# Shaping a nanobody against demethylmenaquinone methyltransferase

Our target is demethylmenaquinone methyltransferase from Bacteroidota: METKHEHPEDKRRSLYRMFTRVPSSYDLMNRLLTLGLDERWRKKAAKKCLAAGPSRVMDLCTGTGDMVMHLSRLSKNGKRELHALDFSPPMLNLARKKVAKKALIPIRFTEGDAASMPYETGYFDAITVGFAFRNLTYRNPHTPDHLSEILRIIRKDGRLVIVETAQPDNRLLKFLFRLYMKVFVARLGGWISGHRAAYRYLAYSAIHYYTPAEIKELLLQSGFSRVETYPLMGGIAAIYVAVK

Our starting nanobody, numbered sequentially rather than by an antibody scheme, is: QVQLVESGGGLVQPGGSLRLSCAASGFFFSIYSMNWVRQPPGKGLEWVSDIKLFDGSTTYADSVEGRFTIIRDNDKKMVYLQMTSLKTEDTAVYYCARGNLRNPRSRNPDSLSYEGQGTQVTVSS

In silico complex, binder last:
């Protein structure tokens, strides 16, 4: 029976199953979905994260490690402490293999829940979230727990840098983006991996996700002192920089 | 800007039913838990019910569980309280209150945000 209401633990278990079952094709699908732009945008977010010279940095919901690899490459002098956290063991295994092949500065991988992270209050100077913030916040009853934990582990004046899909202001671009996500991505993802529900969720959440103004309100009302928004490619995506 | 406007109160007899409404505007409605809080005559604020941010779970004070139902409509930015089997002790001014994202599980009426005048419910024969 399909229901409009999800118990908080049901949502968490559903996301866990979804991301545990599709790790092998995830990188390929992301590159196809964005025609490679997701990596450019991740690099730009990583540069904004590192601009203030943070010593301790964590990539939250790291997945297969694409964002933390950018952080590692941009930190080649070896003075920075890098962490990456995800709840999916298969995703972390792929991330560790990716890191091992590139021989960059060390990255400390942690299996963990964003709602209860195993770090001290104020431990990080900066945190990144690359195309995973909607999983933490979109129709997710644990949203306050996620944001409270992110805020707790960032030091005073520390930064949260998010890169995420957004809603373009231009109506034609918005329509074409929604059509592309709805038809091409959901069907292609199902065909390649056989996990149609997972790719339908990814497409649906992207086309219905919150506006930049709504994300700004969410972050400010969760306790961040200011939020800057940087639109990407006409507003198909955006980078948010929130300061504690 | 932030507005919460309660309506739907009135005079009813014991055992009767009433549906309260709360119209919200000026803020990102769907990310907040929403609450009903009441103030009986001569008493302090008493938490009644909440509904979690995105059509989430509902909880109720023991005194109203089984009789009251909280409902939210995120498209219309409305919160409702369907009250049945009303008792004289349910007589109060009922307020719609916005939850605090920094303390989302608090049922303390003082931790909630109020913007409206409330709506009077009187249960008397």
């Amino acid at each position: 029976m399909e229901t409009k209401h999800e118990h908080p633990e049901d949502k968490r278990r559903s996301l866990y199953r979804m991301f545990t079952r599709v790790p092998s094709s995830y990188d390929l699908m992301n590159r196809l979905l964005t025609l490679g732009l997701d990596e450019r945008w991740r690099k730009k977010a990583a540069k904004k994260c590192l601009a203030a010279g943070p010593s301790r940095v964590m990539d939250l919901c790291t997945g297969t490690g694409d964002m933390v690899m950018h952080l590692s490459r941009l930190s080649k002098n070896g003075k920075r402490e890098l962490h990456a956290l995800d709840f999916s063991p298969p995703m972390l295994n792929l991330a560790r293999k990716k890191v091992a092949k590139k021989a960059l500065i060390p990255i400390r991988f942690t299996e963990g829940d964003a709602a209860s992270m195993p770090y001290e209050t104020g431990y990080f100077d900066a945190i990144t979230v690359g195309f995973a913030f909607r999983n933490l916040t979109y129709r997710n009853p644990h949203t306050p727990d996620h944001l409270s934990e992110i805020l707790r582990i960032i030091r005073k004046d520390g930064r949260l840098v998010i890169v995420e899909t957004a809603q373009p202001d231009n109506r034609l671009l918005k329509f074409l983006f929604r059509l592309y996500m709805k038809v091409f991505v959901a069907r292609l993802g199902g065909w390649i991996s056989g996990h149609r529900a997972a790719y339908r969720y990814l497409a649906y959440s992207a086309i219905h996700y919150y506006t930049p103004a709504e994300i700004k309100e969410l972050l400010l009302q969760s306790g961040f002192s200011r939020v800057e928004t940087y639109p990407l490619m006409g507003g198909i995506a955006a980078i948010y920089v929130a300061v504690k | 800007q932030v507005q919460l406007v309660e309506s739907g109160g009135g005079l009813v007899q014991p055992g009767g039913s009433l549906r309260l409404s709360c119209a919200a505007s000026g803020f990102f409605f769907s990310i907040y838990s929403m609450n009903w809080v009441r103030q009986p005559p001569g008493k302090g604020l008493e938490w009644v019910s909440d509904i979690k941010l995105f059509d989430g779970s509902t909880t109720y004070a023991d005194s109203v569980e089984g009789r009251f139902t909280i409902i939210r409509d995120n498209d219309k930015k409305m919160v409702y309280l369907q009250m049945t089997s009303l008792k004289t002790e349910d007589t109060a001014v009922y307020y719609c209150a916005r939850g605090n994202l920094r303390n989302p599980r608090s049922r303390n009426p003082d931790s909630l945000s109020y913007e409206g005048q409330g709506t009077q419910v009187t249960v008397s024969s």

Nothing here is measured in a lab; every structure and every outcome is a computed prediction.

## Asp55Leu + Arg102Tyr

If Asp55Leu + Arg102Tyr is made, binding to the target is predicted to be far poorer. In the starting design, our first incumbent, binder Asp55 rests against target His5 and shares a backbone hydrogen bond with it, while binder Arg102 lies against target Ser222 and Gly223. With both charges gone, the nanobody can no longer be placed with confidence. We cannot tell which swap is responsible, and we keep neither.

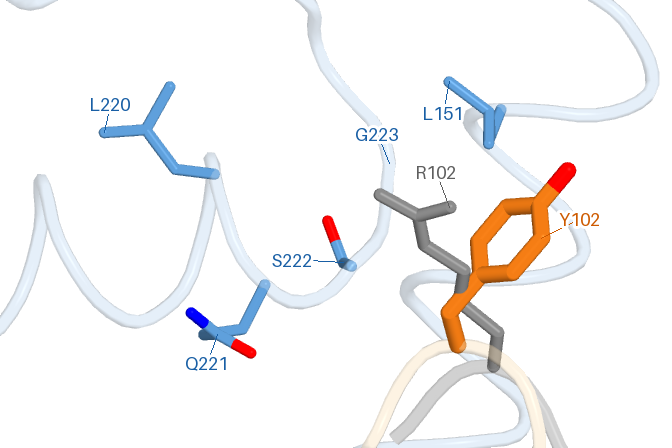
The Arg102Tyr swap, with the old side chain in gray, the new one in orange, and target residues including Gln221, Ser222 and Gly223 in blue. Throughout, dashed lines are the polar contacts of just the one model drawn; the text follows the consensus of the predictions, so the two can differ.

## Phe28Ser

If Phe28Ser were made, binding would be expected to be severely compromised. Binder Phe28 sits against target Tyr210, Glu214 and Glu217, with a backbone hydrogen bond to that last glutamate. The serine candidate finds no reliable docking position. We can infer that this incumbent depends on the broad surface of the ring, so phenylalanine stays.

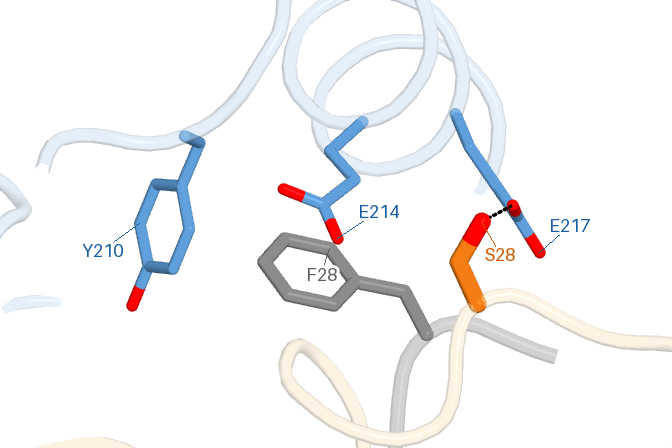
Phe28Ser beside target Tyr210, Glu214 and Glu217.

## Phe28Met + Ile31Asn

With Phe28Met + Ile31Asn, the modelled binder appears to hold the target much less tightly. Methionine keeps position 28 hydrophobic but trades a flat ring for a flexible chain. Asparagine puts a polar amide where binder Ile31 touches target Leu218. Either could weaken the packing, but the candidate's placement is too uncertain to say. The incumbent stands.

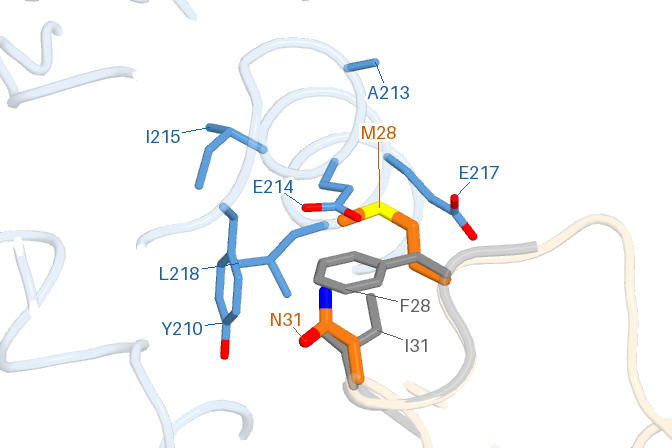
Phe28Met + Ile31Asn laid onto the incumbent's pose, near target Tyr210, Glu214, Glu217 and Leu218.

## Arg105Tyr

If we make Arg105Tyr, binding is predicted to be better. Binder Arg105 forms a salt bridge with target Asp145, and tyrosine keeps that partner through a hydrogen bond. Elsewhere, binder Asp55 stops resting against target His5. Perhaps the stiffer side chain presents its donor more favorably, though the contacts alone do not explain the gain. This candidate becomes the incumbent.

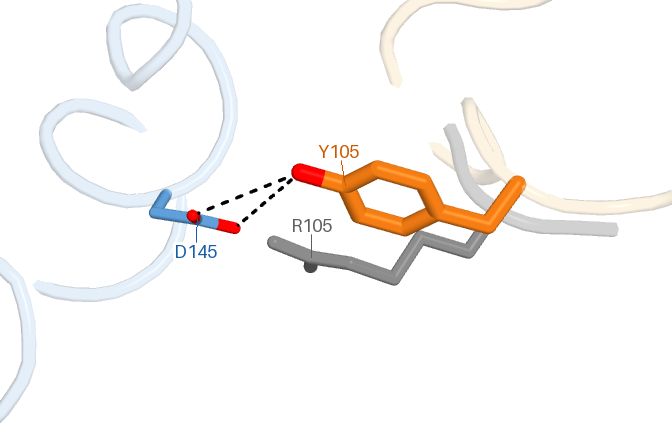
Arg105Tyr beside target Asp145.

## Phe28Lys + Ile31Val

If Phe28Lys + Ile31Val were made, predicted binding would be badly impaired. A flexible, charged lysine replaces the ring lying against target Tyr210, Glu214 and Glu217, and valine shortens the side chain that meets target Leu218. You might expect lysine to suit two glutamates, yet no convincing complex emerges. We cannot separate the two swaps here, and the incumbent is unchanged.

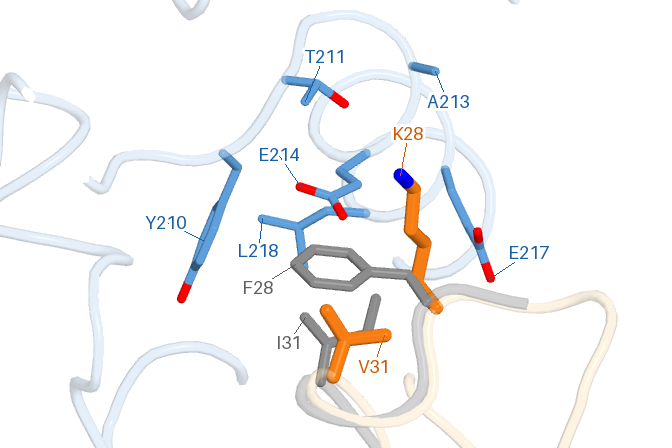
Phe28Lys + Ile31Val superimposed on the incumbent's pose, with target Tyr210, Glu214, Glu217 and Leu218.

## Phe28Glu

With Phe28Glu, the binder is predicted to bind far less tightly. The swap removes the ring's packing surface and introduces a negative charge at a position facing target Glu214 and Glu217, and the nanobody has no settled position. Repulsion may contribute, but neutral serine also fares badly, so losing the ring is the simpler inference. We keep Phe28.

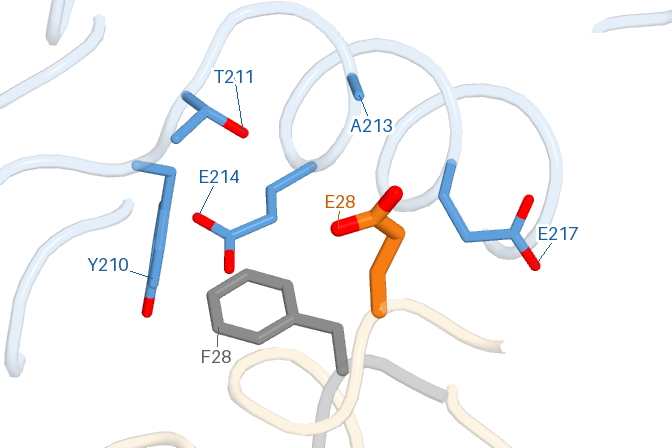
Phe28Glu near target Tyr210, Glu214 and Glu217.

## Phe54Glu

If Phe54Glu is made, binding is expected to be much poorer. Binder Phe54 leans on Arg139 in a target loop. Glutamate could in principle pair with that arginine, but the candidate yields no trustworthy arrangement. This suggests that the loop is better served by an aromatic surface than by an opposite charge. Phe54 remains.

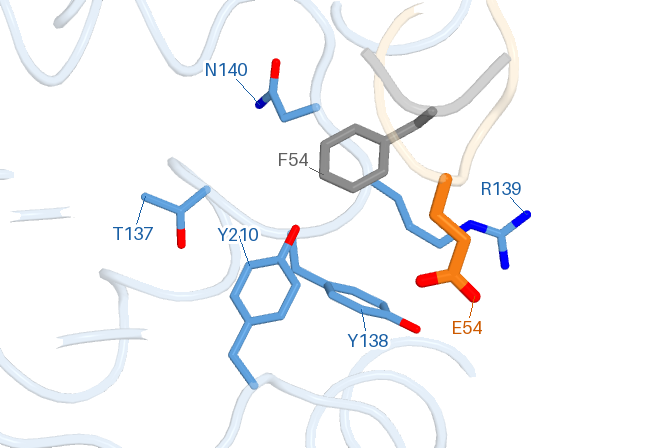
Phe54Glu beside target Tyr138, Arg139 and Asn140.

## Ser30Arg + Ile31Val

If Ser30Arg + Ile31Val were made, predicted binding would be improved. Binder Ser30 has no consistent partner. Arginine reaches across to hydrogen bond with the backbone of target His208 and Tyr209, lies along Tyr210, and forms a salt bridge with Glu214. At position 31, where isoleucine touches target Leu218, valine meets target Tyr210, Glu214 and Glu217 and makes a backbone hydrogen bond to Gln221.

The whole nanobody shifts. Its Phe28 gives up target Tyr210 and the backbone bond to Glu217, and picks up Ala213. Binder Tyr32 gains packing against target Glu217, and binder Leu101 against target Pro144. Arginine's length and charge plausibly suit this acidic helix, but the gain belongs to the pair, and we carry both forward.

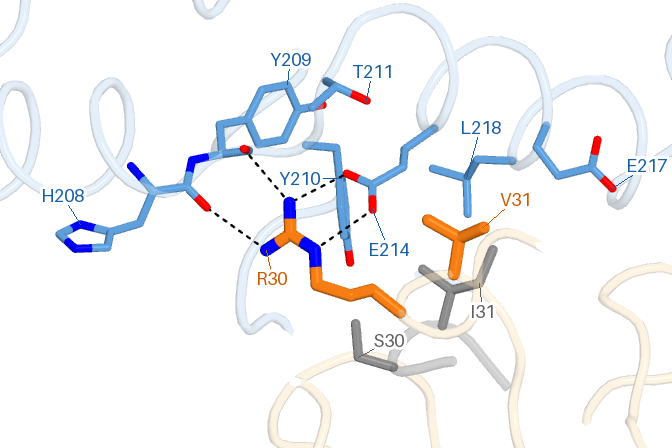
Ser30Arg + Ile31Val with target His208, Tyr209, Tyr210, Glu214, Glu217 and Leu218.

## Phe28Trp + Asp55Arg

With Phe28Trp + Asp55Arg, the modelled binder appears to bind much more weakly. In the incumbent, Phe28 fits against target Ala213, Glu214 and Glu217, and binder Asp55 now forms a salt bridge with target Arg139. Tryptophan may be too bulky, and the charge reversal may repel that arginine. Without a dependable complex, both remain guesses. We keep the incumbent.

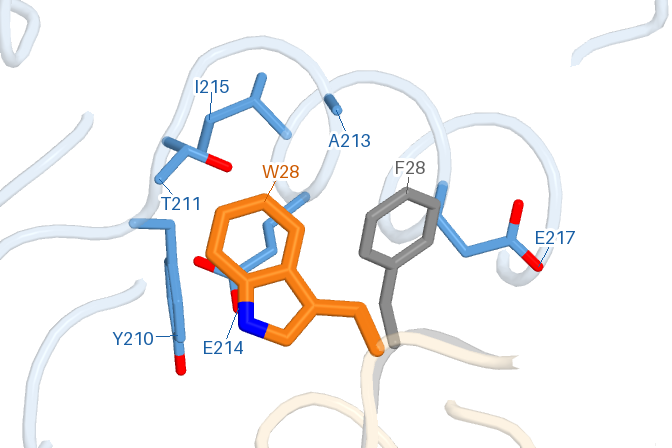
Phe28Trp laid onto the incumbent's pose, near target Ala213, Glu214 and Glu217.

## Arg30Asn + Arg102Lys

If Arg30Asn + Arg102Lys is made, binding is predicted to be far poorer. Asparagine maintains none of Arg30's hydrogen bonds, packing or charge pairing. Binder Arg102 rests on target Gly223, whereas lysine only grazes Gln221, Ser222 and Gly223. The nanobody moves, returning its Phe28 to target Tyr210 and taking its Val31 off target Glu214 and Glu217. That looks like the earlier shift being undone, although either swap could contribute. Neither is adopted.

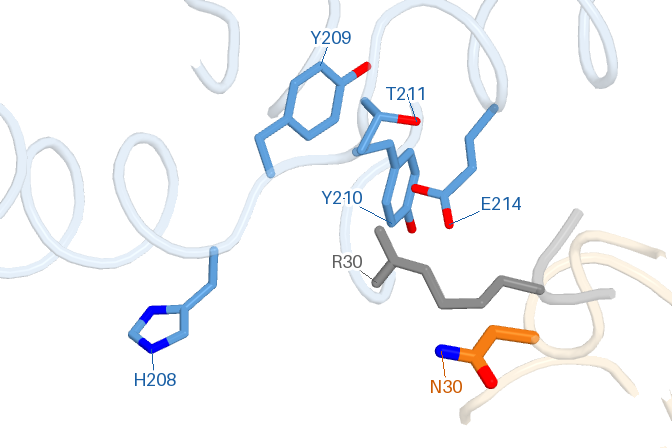
Arg30Asn beside target His208, Tyr209, Tyr210 and Glu214.

## Tyr32Lys + Asp55Trp

If Tyr32Lys + Asp55Trp were made, we would expect binding to be compromised. Binder Tyr32 hydrogen bonds to target Glu217 and touches both Glu217 and Gln221; lysine keeps only the Gln221 contact. Tryptophan at 55 lies against target Arg139 but cannot replace aspartate's salt bridge. Two polar interactions disappear, which may explain the decline, and the incumbent stays.

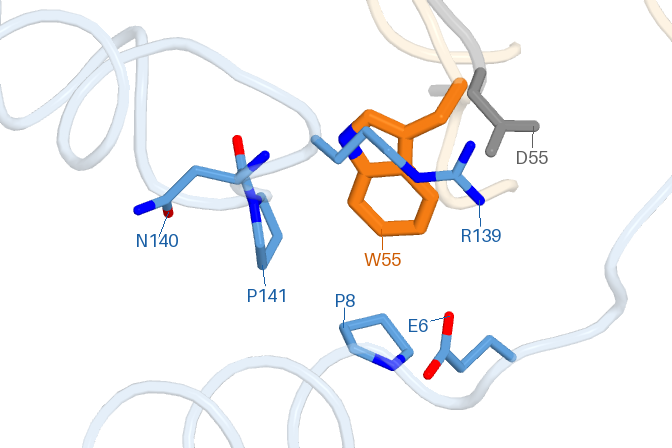
Asp55Trp near target Pro8, Arg139, Asn140 and Pro141.

## Leu101Val

With Leu101Val, the binder is predicted to bind about as tightly as before. Binder Leu101 nestles among target Pro144, Leu218, Gln221 and Ser222. The shorter valine loses Pro144, keeps the others and adds a backbone hydrogen bond to Gln221. Loss and gain seem to balance, so the incumbent retains leucine.

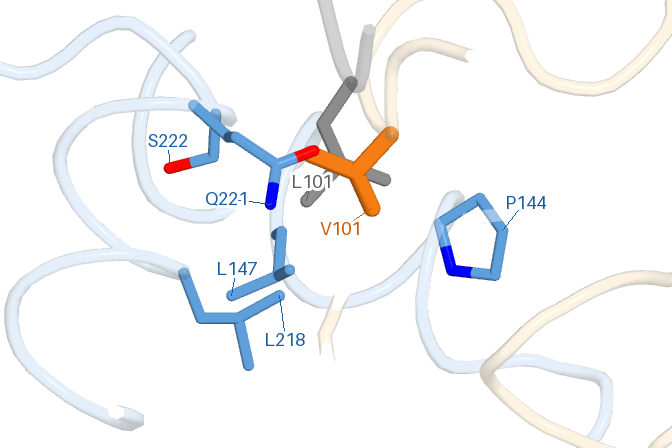
Leu101Val among target Pro144, Leu147, Leu218, Gln221 and Ser222.

## Arg30Val

If we make Arg30Val, binding is expected to be poorer. Valine has no lasting target contact, so the links to target His208, Tyr209, Tyr210 and Glu214 go. Again the nanobody shifts, its Phe28 returning to target Tyr210 and its Val31 leaving the two glutamates. Because this swap comes alone, it supports a real role for arginine, presumably through a reach and charge that serine, asparagine and valine all lack. We keep Arg30.

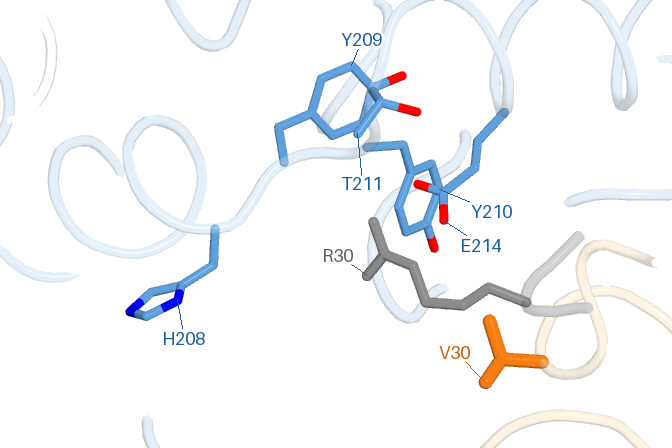
Arg30Val beside target His208, Tyr209, Tyr210 and Glu214.

## Leu53Phe + Leu101Val

If Leu53Phe + Leu101Val were made, predicted binding would be improved. Binder Leu53 only brushes target Tyr210 and Leu218, while phenylalanine settles against Leu218. Binder Val101 now keeps all of leucine's partners, including target Pro144, and adds Leu147 and a backbone hydrogen bond to Gln221. Binder Arg102 also gains a hydrogen bond to the backbone of target Gln221.

Recall that Leu101Val alone makes little difference. That points to Phe53, by itself or together with valine, probably filling this hydrophobic patch more fully. Both swaps enter the incumbent.

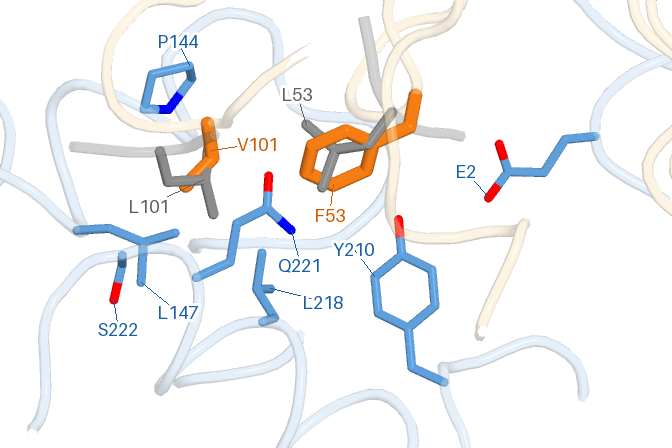
Leu53Phe + Leu101Val with target Pro144, Leu147, Tyr210, Leu218 and Gln221.

## Phe53Trp + Gly56His

With Phe53Trp + Gly56His, the modelled binder appears to bind far less tightly. Tryptophan extends beyond target Leu218 to Thr143, Leu147 and Tyr210, while neither glycine nor histidine at 56 engages the target consistently. Binder Tyr32 and Arg102 gain hydrogen bonds, but binder Val31 loses target Leu218 and its backbone bond to Gln221, and binder Val101 loses target Pro144. The larger ring may displace its neighbors, or the loop may need glycine's flexibility. The incumbent holds.

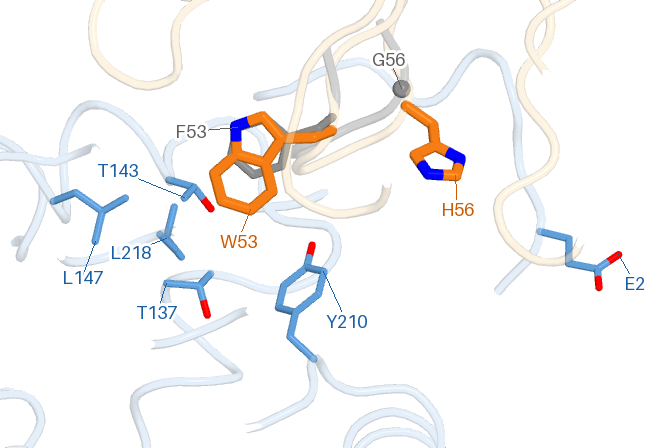
Phe53Trp + Gly56His with target Thr143, Leu147, Tyr210 and Leu218.

## Phe53Tyr

If Phe53Tyr is made, binding is predicted to be much poorer. We add only a hydroxyl to the ring that meets target Leu218, yet the nanobody can no longer be docked with any assurance. A reasonable inference is that this hydrophobic site has little room for extra length or a buried polar group. Phe53 stays.

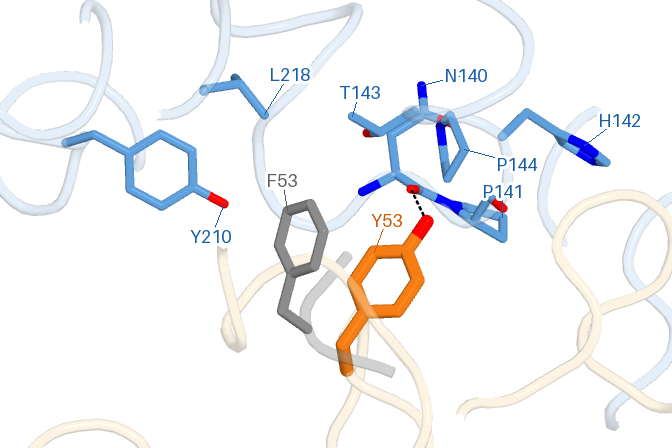
Phe53Tyr near target Thr143, Pro144, Tyr210 and Leu218.

## Phe28Ser

If Phe28Ser were made in this incumbent, predicted binding would be essentially untouched. Serine loses target Ala213 but still meets Glu214 and Glu217, and forms both side-chain and backbone hydrogen bonds to Glu217. Elsewhere, binder Val31 loses target Glu217, binder Val101 loses target Leu218, and binder Phe54 loses its backbone bond with target Arg139.

Remember how costly this same swap is in the starting design. The contacts acquired since then probably make the ring less necessary. With no clear gain, we keep Phe28.

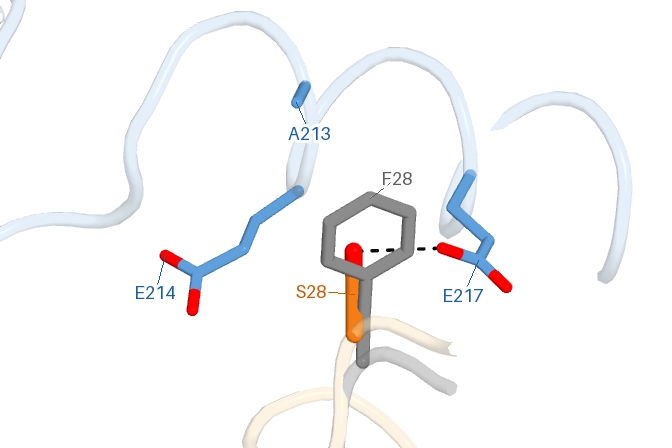
Phe28Ser beside target Ala213, Glu214 and Glu217.

## What the target asks of a binder

Our best design carries Ser30Arg + Ile31Val + Leu53Phe + Leu101Val + Arg105Tyr. It is predicted to bind far better than the starting nanobody, with a confidently modelled interface.

Its sequence is: QVQLVESGGGLVQPGGSLRLSCAASGFFFRVYSMNWVRQPPGKGLEWVSDIKFFDGSTTYADSVEGRFTIIRDNDKKMVYLQMTSLKTEDTAVYYCARGNVRNPYSRNPDSLSYEGQGTQVTVSS

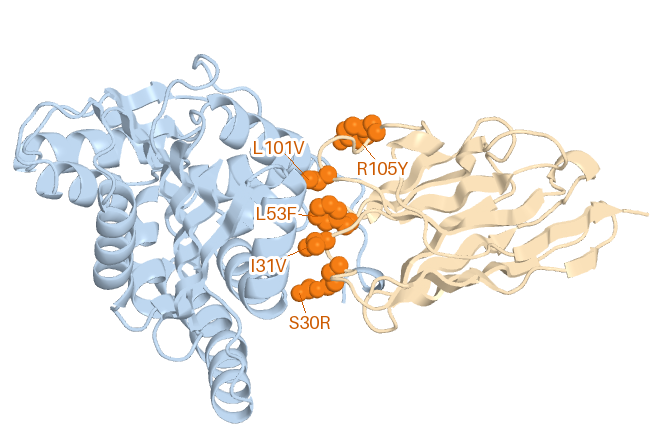
The whole final complex, with the target in pale blue, the binder in pale orange, and side chains that differ from the start as orange spheres.

Along the target stretch from His208 to Gln221, the predictions favor a long, positive arginine at binder position 30, reaching the target backbone and Glu214. Beside it sit a compact valine at 31 and a tyrosine at 32 that hydrogen bonds to target Glu217, though neither is tested alone. Phenylalanine is the safest choice at 28, with serine tolerated only in the improved interface.

Around target Pro144, Leu147 and Leu218, they favor closely fitting hydrophobic side chains: phenylalanine at binder position 53 and valine at 101, where leucine does comparably before Phe53 arrives. Binder Phe54 covers target Pro141, Thr143 and Pro144 while its backbone pairs with those of Arg139 and Asn140. Binder Asp55, Arg102 and Pro104 complete the interface. Tyrosine is favored over arginine at 105, although it is not among the final contacts.

The predictions argue against shortening Arg30, adding a hydroxyl at 53, or putting an acid at 54 or, at least in the early interface, at 28. Tryptophan at 28 or 53 and replacements for Tyr32, Asp55 or Arg102 also look risky, with the caution that we see those only in paired swaps.